# A nanobody against alpha-amylase, one side chain at a time

A tyrosine sat in a surface loop of an Actinomycetes alpha-amylase, with a proline close by. Together they offered a binder a patch of rings to lie against, next to strands that carried both hydrophobic and charged side chains.

Target sequence: MAGEYTLAASAPAFRPAALPVTVQAARETRQDVELAGGAVLRGTVRAGGGRPVEDARVTLLDAAGNVVDTLTTGGDGTFRFVDLSSGEYTVIAAGYPPVATVLQVAGGGRTERDLQLGHED

Starting nanobody: EVQLVESGGGLVQPGGSLRLSCAASGFTFDVLLEWWVRQAPGKGLEWVSEIIVYDGSTKYADSVEGRFTISRDNAKNTLYLQMNSLRPEDTAVYYCAKLYTRSLGGLEVSLSRGQGTLVTVSS

Structure prediction before any mutation:
């Protein structure tokens, strides 16, 4: 179950807001072909006070609003989406209120990037 | 603008049942996630249950699992909460909430919450 969802309710009221994200490039191979290595989006779902939230549902939408993938955070509150094309995405962490943020994923199919979805307070 | 109206609350004895409904009106939209939350007198909001609209999966707070069932009617875009084996600690104002998208000049994600319906469980 998502843990302290009451703490998610203390996030920006009633409307999702963009959250700061950290983007890191990761490369497993050096290839110039477009099909090599997709981008990676990762992060942590946190309650108020900064504690990681286990079993939180995290859903990834593309720019058109299609669900690209969905997963549940592990015991450390982390999530990881792999093999992403470059482009604009929206990441939603379930809870009340939910946290949603719009991200740009760079790389054009050649770069992996680590992104942190949420942070304190 | 989406407006949500809860109904089905009332006074019920312990062990009884109620079915809450959440009707939506307004502009056509794609619903992603729906919730029931509640607020007991003098307490903060408590998450009760959620349904992930696009895959139908559900989750429940430990305090209600096995007693409450969340569901929706996709054709009417109506959310329900079937509450069985009610206890005095279930007394609260129950709110529905929906997270939805619309694609008008770009993807926009919005959250709406209703005004709530009161459930009182009392012997």
């Amino acid at each position: 179950m998502a843990g302290e969802y009451t703490l998610a309710a203390s996030a920006p009221a009633f409307r999702p807001a963009a959250l700061p994200v950290t983007v890191q490039a990761a490369r497993e191979t050096r290839q110039d072909v477009e099909l090599a290595g997709g981008a990676v989006l990762r992060g942590t779902v946190r309650a108020g006070g900064g504690r990681p939230v286990e079993d939180a549902r995290v859903t990834l939408l593309d720019a058109a609003g299609n669900v690209v993938d969905t997963l549940t955070t592990g015991g450390d509150g982390t999530f990881r989406f792999v093999d992403l094309s470059s482009g604009e995405y929206t990441v939603i962490a379930a809870g009340y209120p939910p946290v949603a943020t719009v991200l740009q994923v760079a790389g054009g199919g050649r770069t992996e990037r680590d992104l942190q979805l949420g942070h304190e307070d | 603008e989406v407006q949500l109206v809860e109904s089905g609350g009332g006074l019920v004895q312990p062990g009884g049942s109620l079915r809450l409904s959440c009707a939506a009106s307004g502009f056509t939209f794609d619903v992603l996630l729906e919730w029931w939350v509640r607020q007991a007198p003098g307490k903060g909001l408590e998450w009760v249950s959620e349904i992930i609209v696009y895959d139908g999966s559900t989750k429940y707070a430990d305090s209600v699992e096995g007693r409450f069932t969340i569901s929706r009617d996709n054709a009417k875009n109506t959310l329900y909460l079937q509450m069985n084996s009610l206890r005095p600690e279930d007394t609260a104002v129950y709110y529905c909430a929906k997270l939805y998208t619309r694609s008008l000049g770009g993807l926009e994600v919005s959250l709406s919450r209703g005004q709530g319906t009161l459930v009182t469980v009392s012997s």

Residues are numbered sequentially along each chain, without an antibody numbering scheme. Every structure here was computed, and each rise, fall or lack of change in affinity is an estimate rather than a measurement.

The tyrosine was the target's Y96 and the proline its P98. In the starting model, the nanobody's W35 and L111 lay against both, while its CDR2 loop met the target's D55 and R57. Each mutant was built on, and compared with, the current lead, initially the starting nanobody.

## CDR1 and CDR2 across the target's face

The first mutant changed W to N at position 35 in CDR1 and K to M at position 59 in CDR2. The tryptophan had covered the target's Y96 and P98, and the lysine had hydrogen-bonded to the backbone of the target's D55. Predicted affinity was far lower, with no reliable binding pose. Losing either the broad ring or the hydrogen bond could have been responsible.

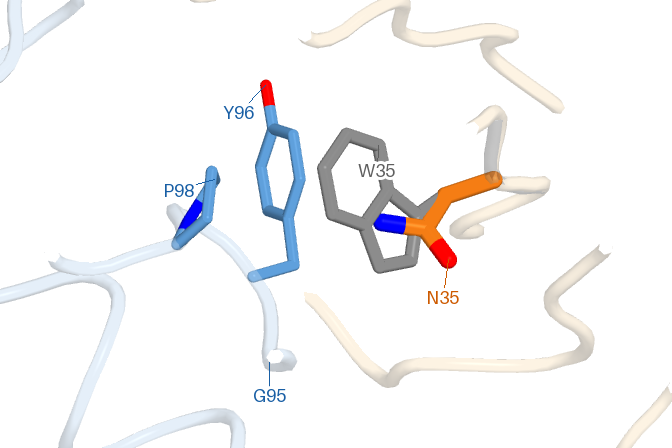
W to N at position 35, overlaid on the earlier pose, with the old side chain gray, the new one orange and target G95, Y96 and P98 blue. The close-ups each come from a single predicted structure, whose polar contacts are dashed; a bond that most other predictions lack is treated as absent in the text.

Next came L to F at position 33 in CDR1 and Y to W at position 54 in CDR2. The leucine had only grazed the target's I92, while the tyrosine had rested on its V67 and T70. Predicted affinity increased, and this mutant became the current lead. In a shifted pose, F33 lay against the target's R57 and A94, and W54 added the target's T59 to the tyrosine's contacts. The larger rings probably buried enough surface to outweigh hydrogen bonds lost from the binder's S57 and K59, though neither mutation could be credited alone.

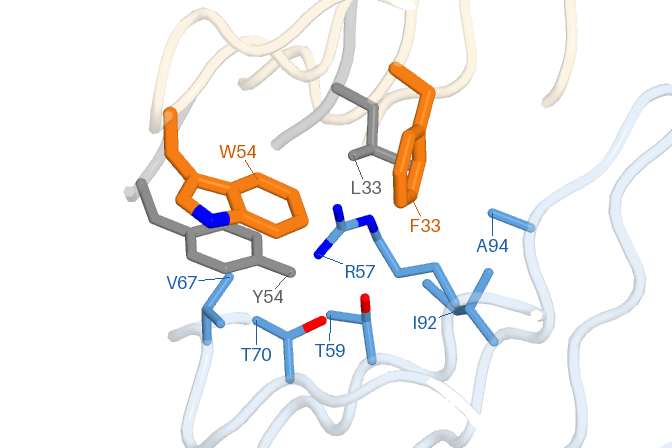
L to F at position 33 and Y to W at position 54, with target R57, T59, V67, T70, I92 and A94.

CDR1's D30 had no stable partner on the target. With D to N at position 30, predicted affinity was essentially unchanged, and the lead kept its aspartate. The asparagine merely brushed the target's G65, suggesting that the negative charge mattered little at this edge.

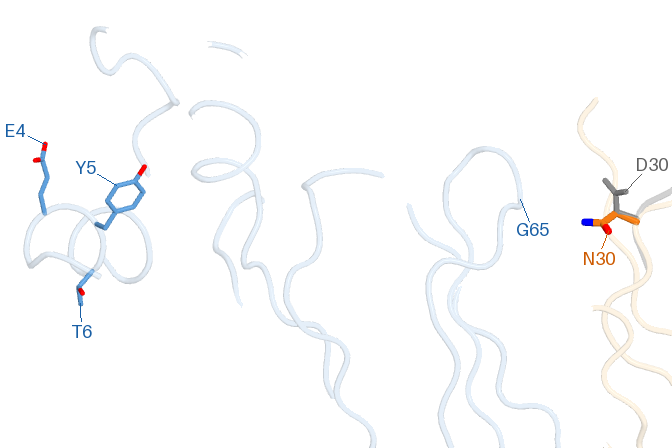
D to N at position 30, with target E4, Y5, T6 and G65.

## CDR3 and the rim of the interface

Two conservative CDR3 mutations followed, R to K at position 102 and L to I at position 111. The arginine had made no lasting contact, whereas the leucine had nestled against the target's F14, Y96 and P98. Predicted affinity decreased. K102 found no partner, and I111 kept Y96 and P98 but lost F14. As the pose moved, the binder's L107 left the target's G65, although its F33, S57 and K59 gained contacts. The cost could not be assigned to either mutation.

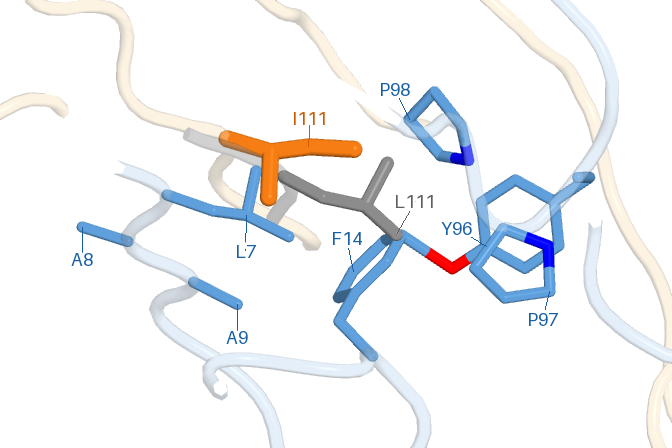
L to I at position 111, with target F14, Y96, P97 and P98 among the surrounding residues.

Another CDR3 mutant combined L to T at position 99 with Y to I at position 100. The leucine had pressed against the target's I92 and P98, and the tyrosine had no consistent contact. Predicted affinity decreased sharply, and the complex could not be modelled with confidence. A smaller, polar threonine plausibly suited that hydrophobic spot poorly, but the neighbouring change may have contributed.

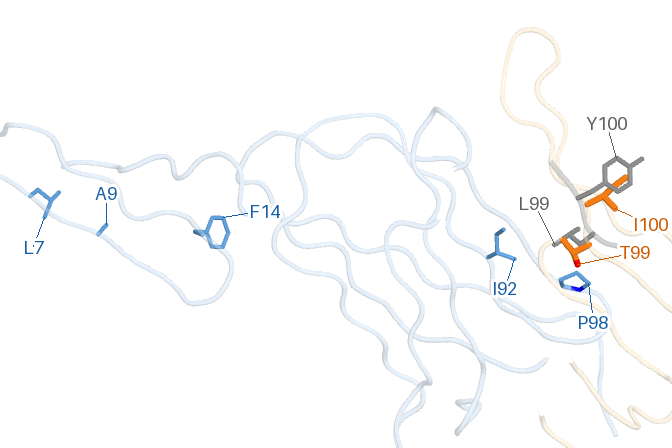
L to T at position 99 and Y to I at position 100, with target L7, A9, F14, I92 and P98.

T to V at position 101 was then paired with L to D at position 111. The threonine had lightly touched the target's L61, while the leucine had occupied the patch formed by F14, Y96 and P98. Predicted affinity was much lower. V101 still grazed L61, but D111 retained only a glancing contact with Y96. The shifted pose restored CDR2 hydrogen bonds and brought the binder's V109 onto the target's A100, without making up the loss. A likely problem was the carboxylate, which is costly to pull out of water and place against rings.

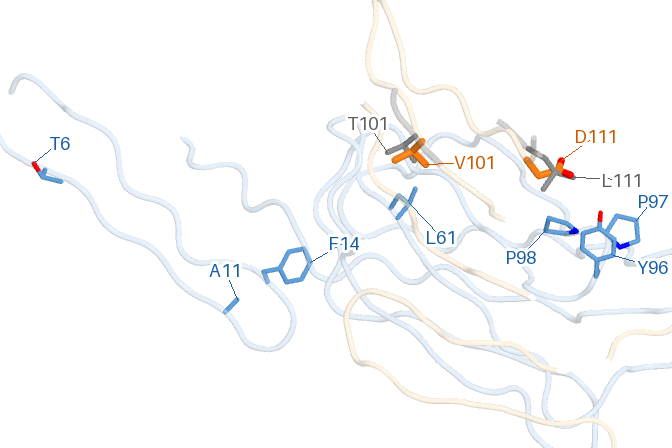
T to V at position 101 and L to D at position 111, with target F14, L61, Y96 and P98.

The next mutant carried D to R at position 30, where the aspartate had been unengaged, and L to V at position 111, on the same ring patch. Predicted affinity stayed about level, so neither mutation was kept. In an altered pose, R30 hydrogen-bonded to the target's N66 and the backbone of G65, while V111 held only P98. The new bonds may have offset the reduced packing, or both changes may have been mild.

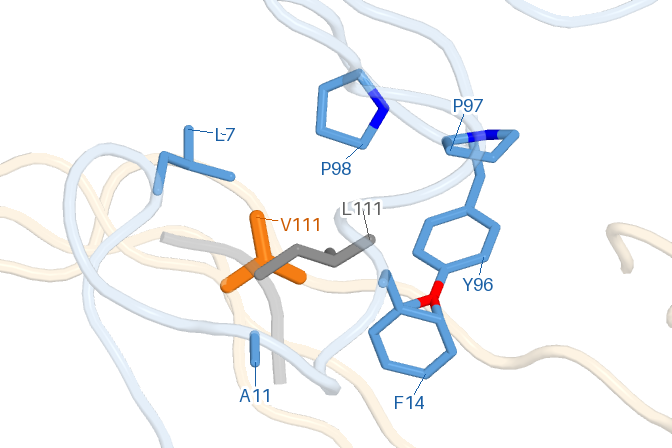
L to V at position 111, with target L7, A11, F14, Y96, P97 and P98.

D to W at position 30 came together with S to L at position 110 in CDR3. The aspartate had lacked a regular partner, and the serine had just skimmed the target's A9. There was a large decrease in predicted affinity, and no dependable pose emerged. The sparse original contacts did not explain this, although either bulkier side chain might have been hard to accommodate.

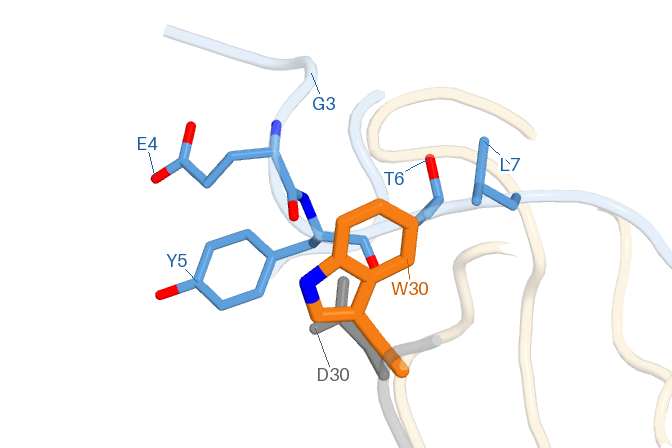
D to W at position 30, overlaid on the earlier pose, with target G3, E4, Y5, T6 and L7.

R to W at position 102 and S to G at position 103 replaced CDR3 residues that had no persistent contact with the target. Predicted affinity was far lower, and the nanobody's placement became uncertain. Again, the contacts offered no explanation. An exposed tryptophan or a more flexible glycine may have changed the loop's preferred shape.

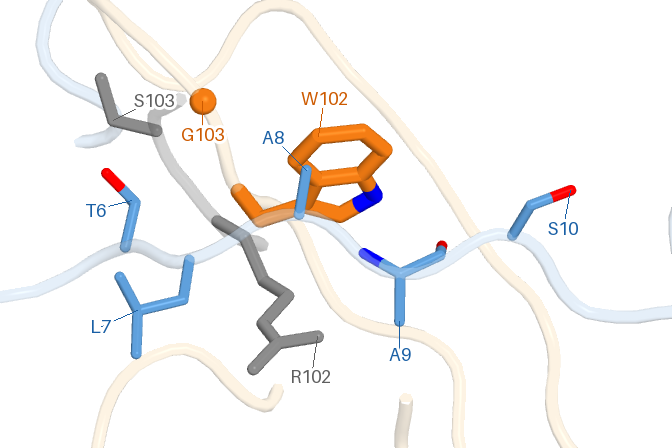
R to W at position 102 and S to G at position 103, overlaid on the earlier pose, with target T6 through S10.

Y to G at position 100 removed a whole side chain that had not been steadily engaged. Predicted affinity hardly changed, and the lead stayed as it was. The pose shifted, with glycine also making no lasting contact. The ring thus appeared dispensable in this lead, which pointed toward position 99 as the trouble in the earlier double mutant.

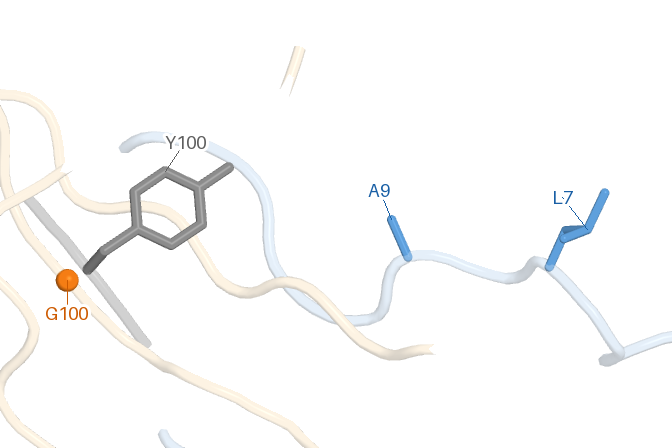
Y to G at position 100, with target L7 and A9.

R to L at position 102 was combined with L to I at position 111, replacing the unpartnered arginine and the leucine on the target's F14, Y96 and P98. Predicted affinity decreased steeply, leaving no trustworthy pose. The same isoleucine had cost less alongside K102, so position 102 seemed to prefer a charged, water-friendly side chain to a hydrophobic one.

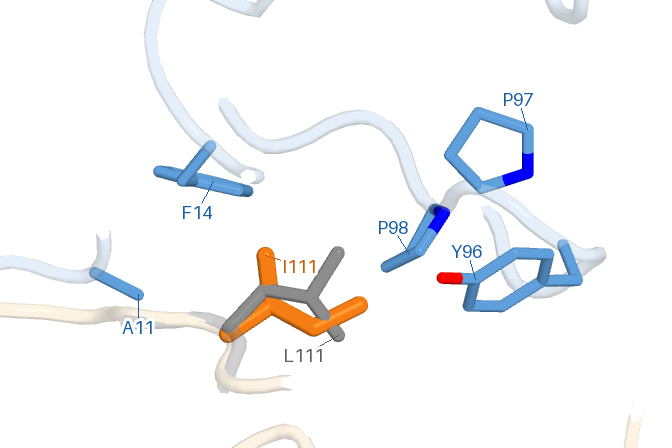
L to I at position 111, overlaid on the earlier pose, with target A11, F14, Y96, P97 and P98.

## Around the target's D55 and R57

In CDR2, I to W at position 52 replaced a residue that had leaned on the target's R57. Predicted affinity was higher, making this mutant the current lead. The tryptophan kept R57 and reached the target's T59 and V67. With the pose adjusted, the binder's S57 regained its hydrogen bond to R57, and its K59 made a backbone hydrogen bond and a salt bridge with the target's D55. The flat indole probably covered the arginine and its neighbours more fully, seating CDR2 where its polar groups could pair up.

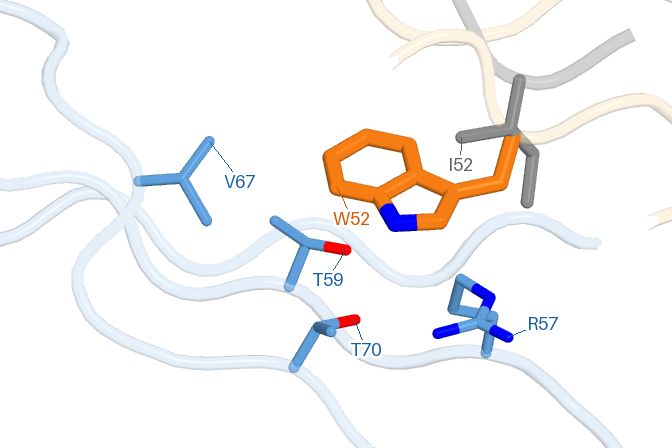
I to W at position 52, with target R57, T59, V67 and T70.

On this lead, L to V at position 32 in CDR1 accompanied K to M at position 59. The leucine had brushed the target's L61 and I92, and the lysine had held the target's D55. Predicted affinity came out much lower. V32 only grazed I92, M59 had no stable contact, and the binder's L111 slipped off the target's Y96 as the pose changed. Methionine cannot replace lysine's charge, a plausible reason why both mutants containing it fared badly, though it was never tested alone.

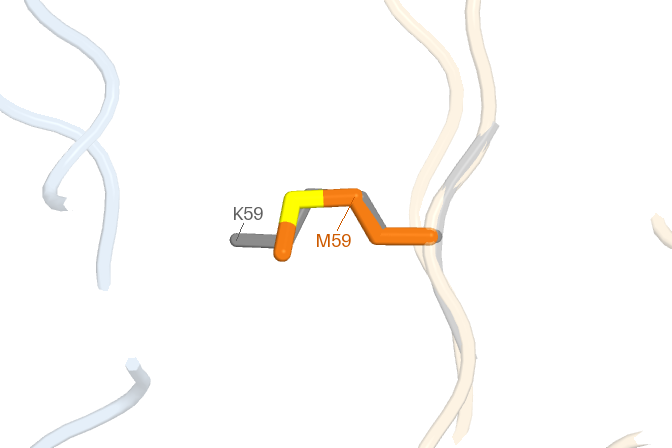
K to M at position 59, with the old binder overlaid on the new pose and no target residue near enough to be drawn.

## Against the target's Y96 and P98

W to Y at position 35 exchanged one aromatic residue for another where the tryptophan had spanned the target's A94, Y96 and P98. Predicted affinity decreased. The tyrosine still lay against G95, Y96 and P98 and even hydrogen-bonded to the G95 backbone, while the binder's W47 gained contact with Y96. The contacts alone did not account for the decrease, but tryptophan's broader surface may have been worth more than a bond that competed with water.

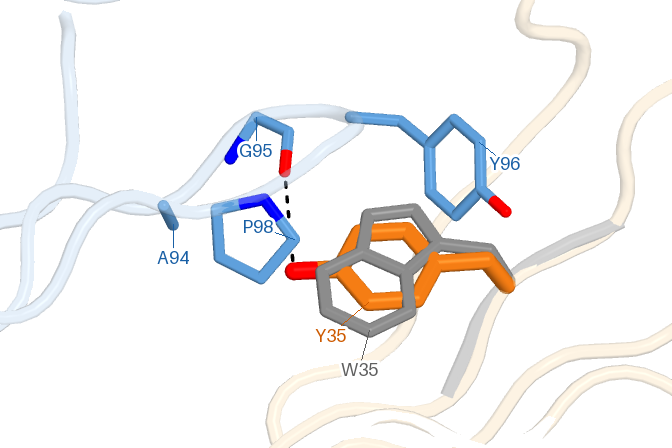
W to Y at position 35, with the old binder overlaid on the new pose beside target A94, G95, Y96 and P98.

L to V at position 99 trimmed a carbon from the side chain resting on the target's I92 and P98. Predicted affinity was far lower, and no convincing pose was found. Valine is hydrophobic too, so the position apparently needed leucine's reach and shape. Like the earlier threonine, valine is shorter and branches close to the backbone.

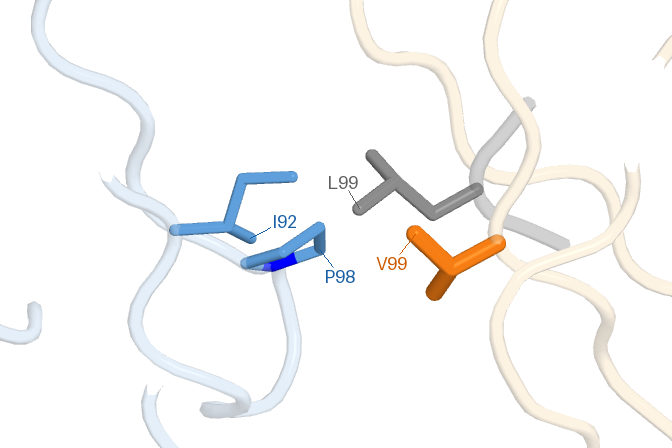
L to V at position 99, with target I92 and P98.

W to F at position 35 was then joined to L to V at position 99. Between them, the original residues had covered the target's I92, A94, Y96 and P98. Predicted affinity decreased greatly. F35 retained only Y96, and V99 just reached L7 and P98. The binder's F33 traded the target's R57 for P98, its A97 lost Y96, and its L32 gained L61. The smaller side chains probably left the interface underfilled, but because valine alone had been so costly, phenylalanine's share was unclear.

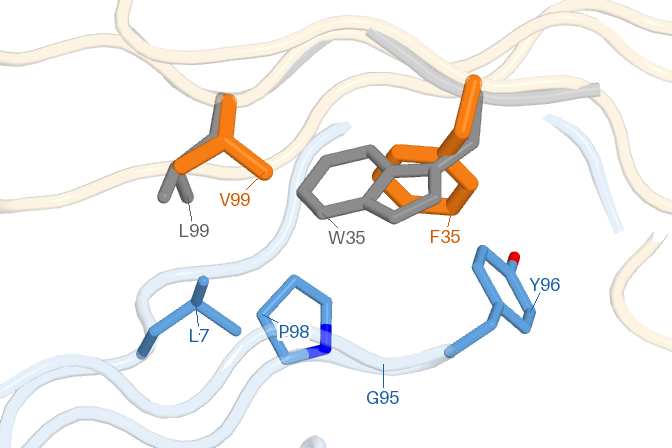
W to F at position 35 and L to V at position 99, with the old binder overlaid on the new pose beside target L7, G95, Y96 and P98.

L to D at position 111 was also made alone, in a lead whose leucine sat on the target's Y96 and P98. Predicted affinity was much lower, without a well-defined pose. The aspartate was therefore sufficient for a large loss, supporting the idea that this patch disfavored a buried negative charge.

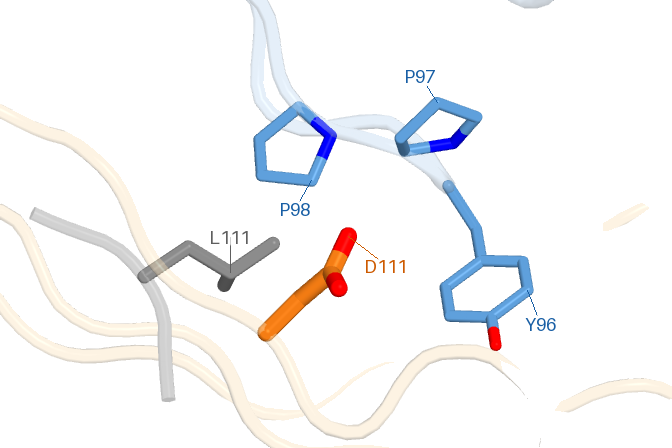
L to D at position 111, with target Y96, P97 and P98.

## The tip of CDR2

W to L at position 54 was paired with S to T at position 57. The tryptophan had by now rested only on the target's V67, and the serine had hydrogen-bonded to the target's R57. Predicted affinity increased, and both mutations entered the lead. L54 had no regular contact and T57 only brushed R57, while the binder's L32 settled against the target's L61. These contacts did not readily explain the gain. With W52 in place, a second large ring nearby may have become unnecessary, but the two mutations were not separated.

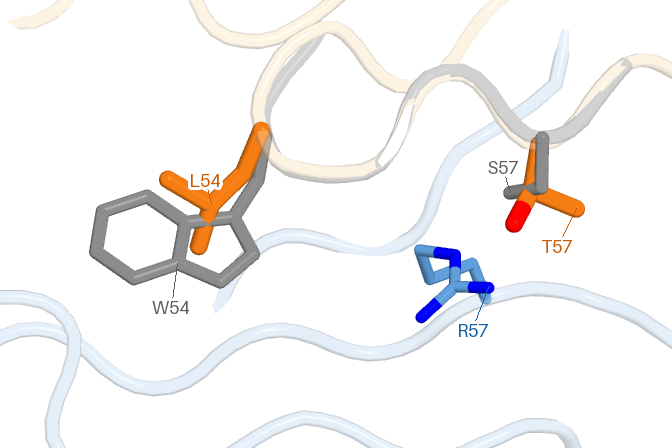
W to L at position 54 and S to T at position 57, with the old binder overlaid on the new pose beside target R57.

## The whole interface

That mutant ranked highest in the series: EVQLVESGGGLVQPGGSLRLSCAASGFTFDVLFEWWVRQAPGKGLEWVSEIWVLDGTTKYADSVEGRFTISRDNAKNTLYLQMNSLRPEDTAVYYCAKLYTRSLGGLEVSLSRGQGTLVTVSS

It differed from the start by L to F at position 33, I to W at position 52, Y to L at position 54 and S to T at position 57. Its predicted affinity was far higher than the starting nanobody's, and its interface was modelled with confidence.

In this model, the binder's L107, V109, L111 and R113 paired backbone to backbone with the target's N-terminal strand, from G3 to S10. The binder's Y100 hydrogen-bonded to the target's E4, and its R102 formed a salt bridge with that glutamate. The bridge might explain the earlier sensitivity of position 102, although it was not a steady contact in the lead at that time.

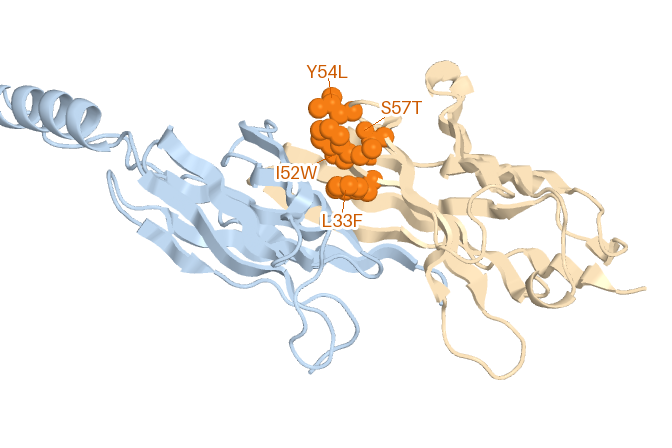
The final complex, with the target pale blue, the binder pale orange and side chains that differ from the start as orange spheres.

## What this target wanted from a binder

The predictions favored a closely fitted hydrophobic surface over the target's I92, Y96 and P98. On the binder, that meant tryptophan at 35 and leucines at 99 and 111, supported by V37, W47 and A97. Around the target's R57, they favored tryptophan at binder position 52 and, with less direct evidence, phenylalanine at 33. Positive side chains at binder positions 59 and 102 appeared to suit the target's D55 and E4, while leucine at 54 and threonine at 57 were favored as a pair once W52 was present.

The predictions argued against shortening binder position 99, putting a negative charge at 111 or shrinking the ring at 35. Mutants with a hydrophobic residue at 59 or 102 also had much lower predicted affinity, though each carried a second mutation, so keeping those charges was the better-supported choice.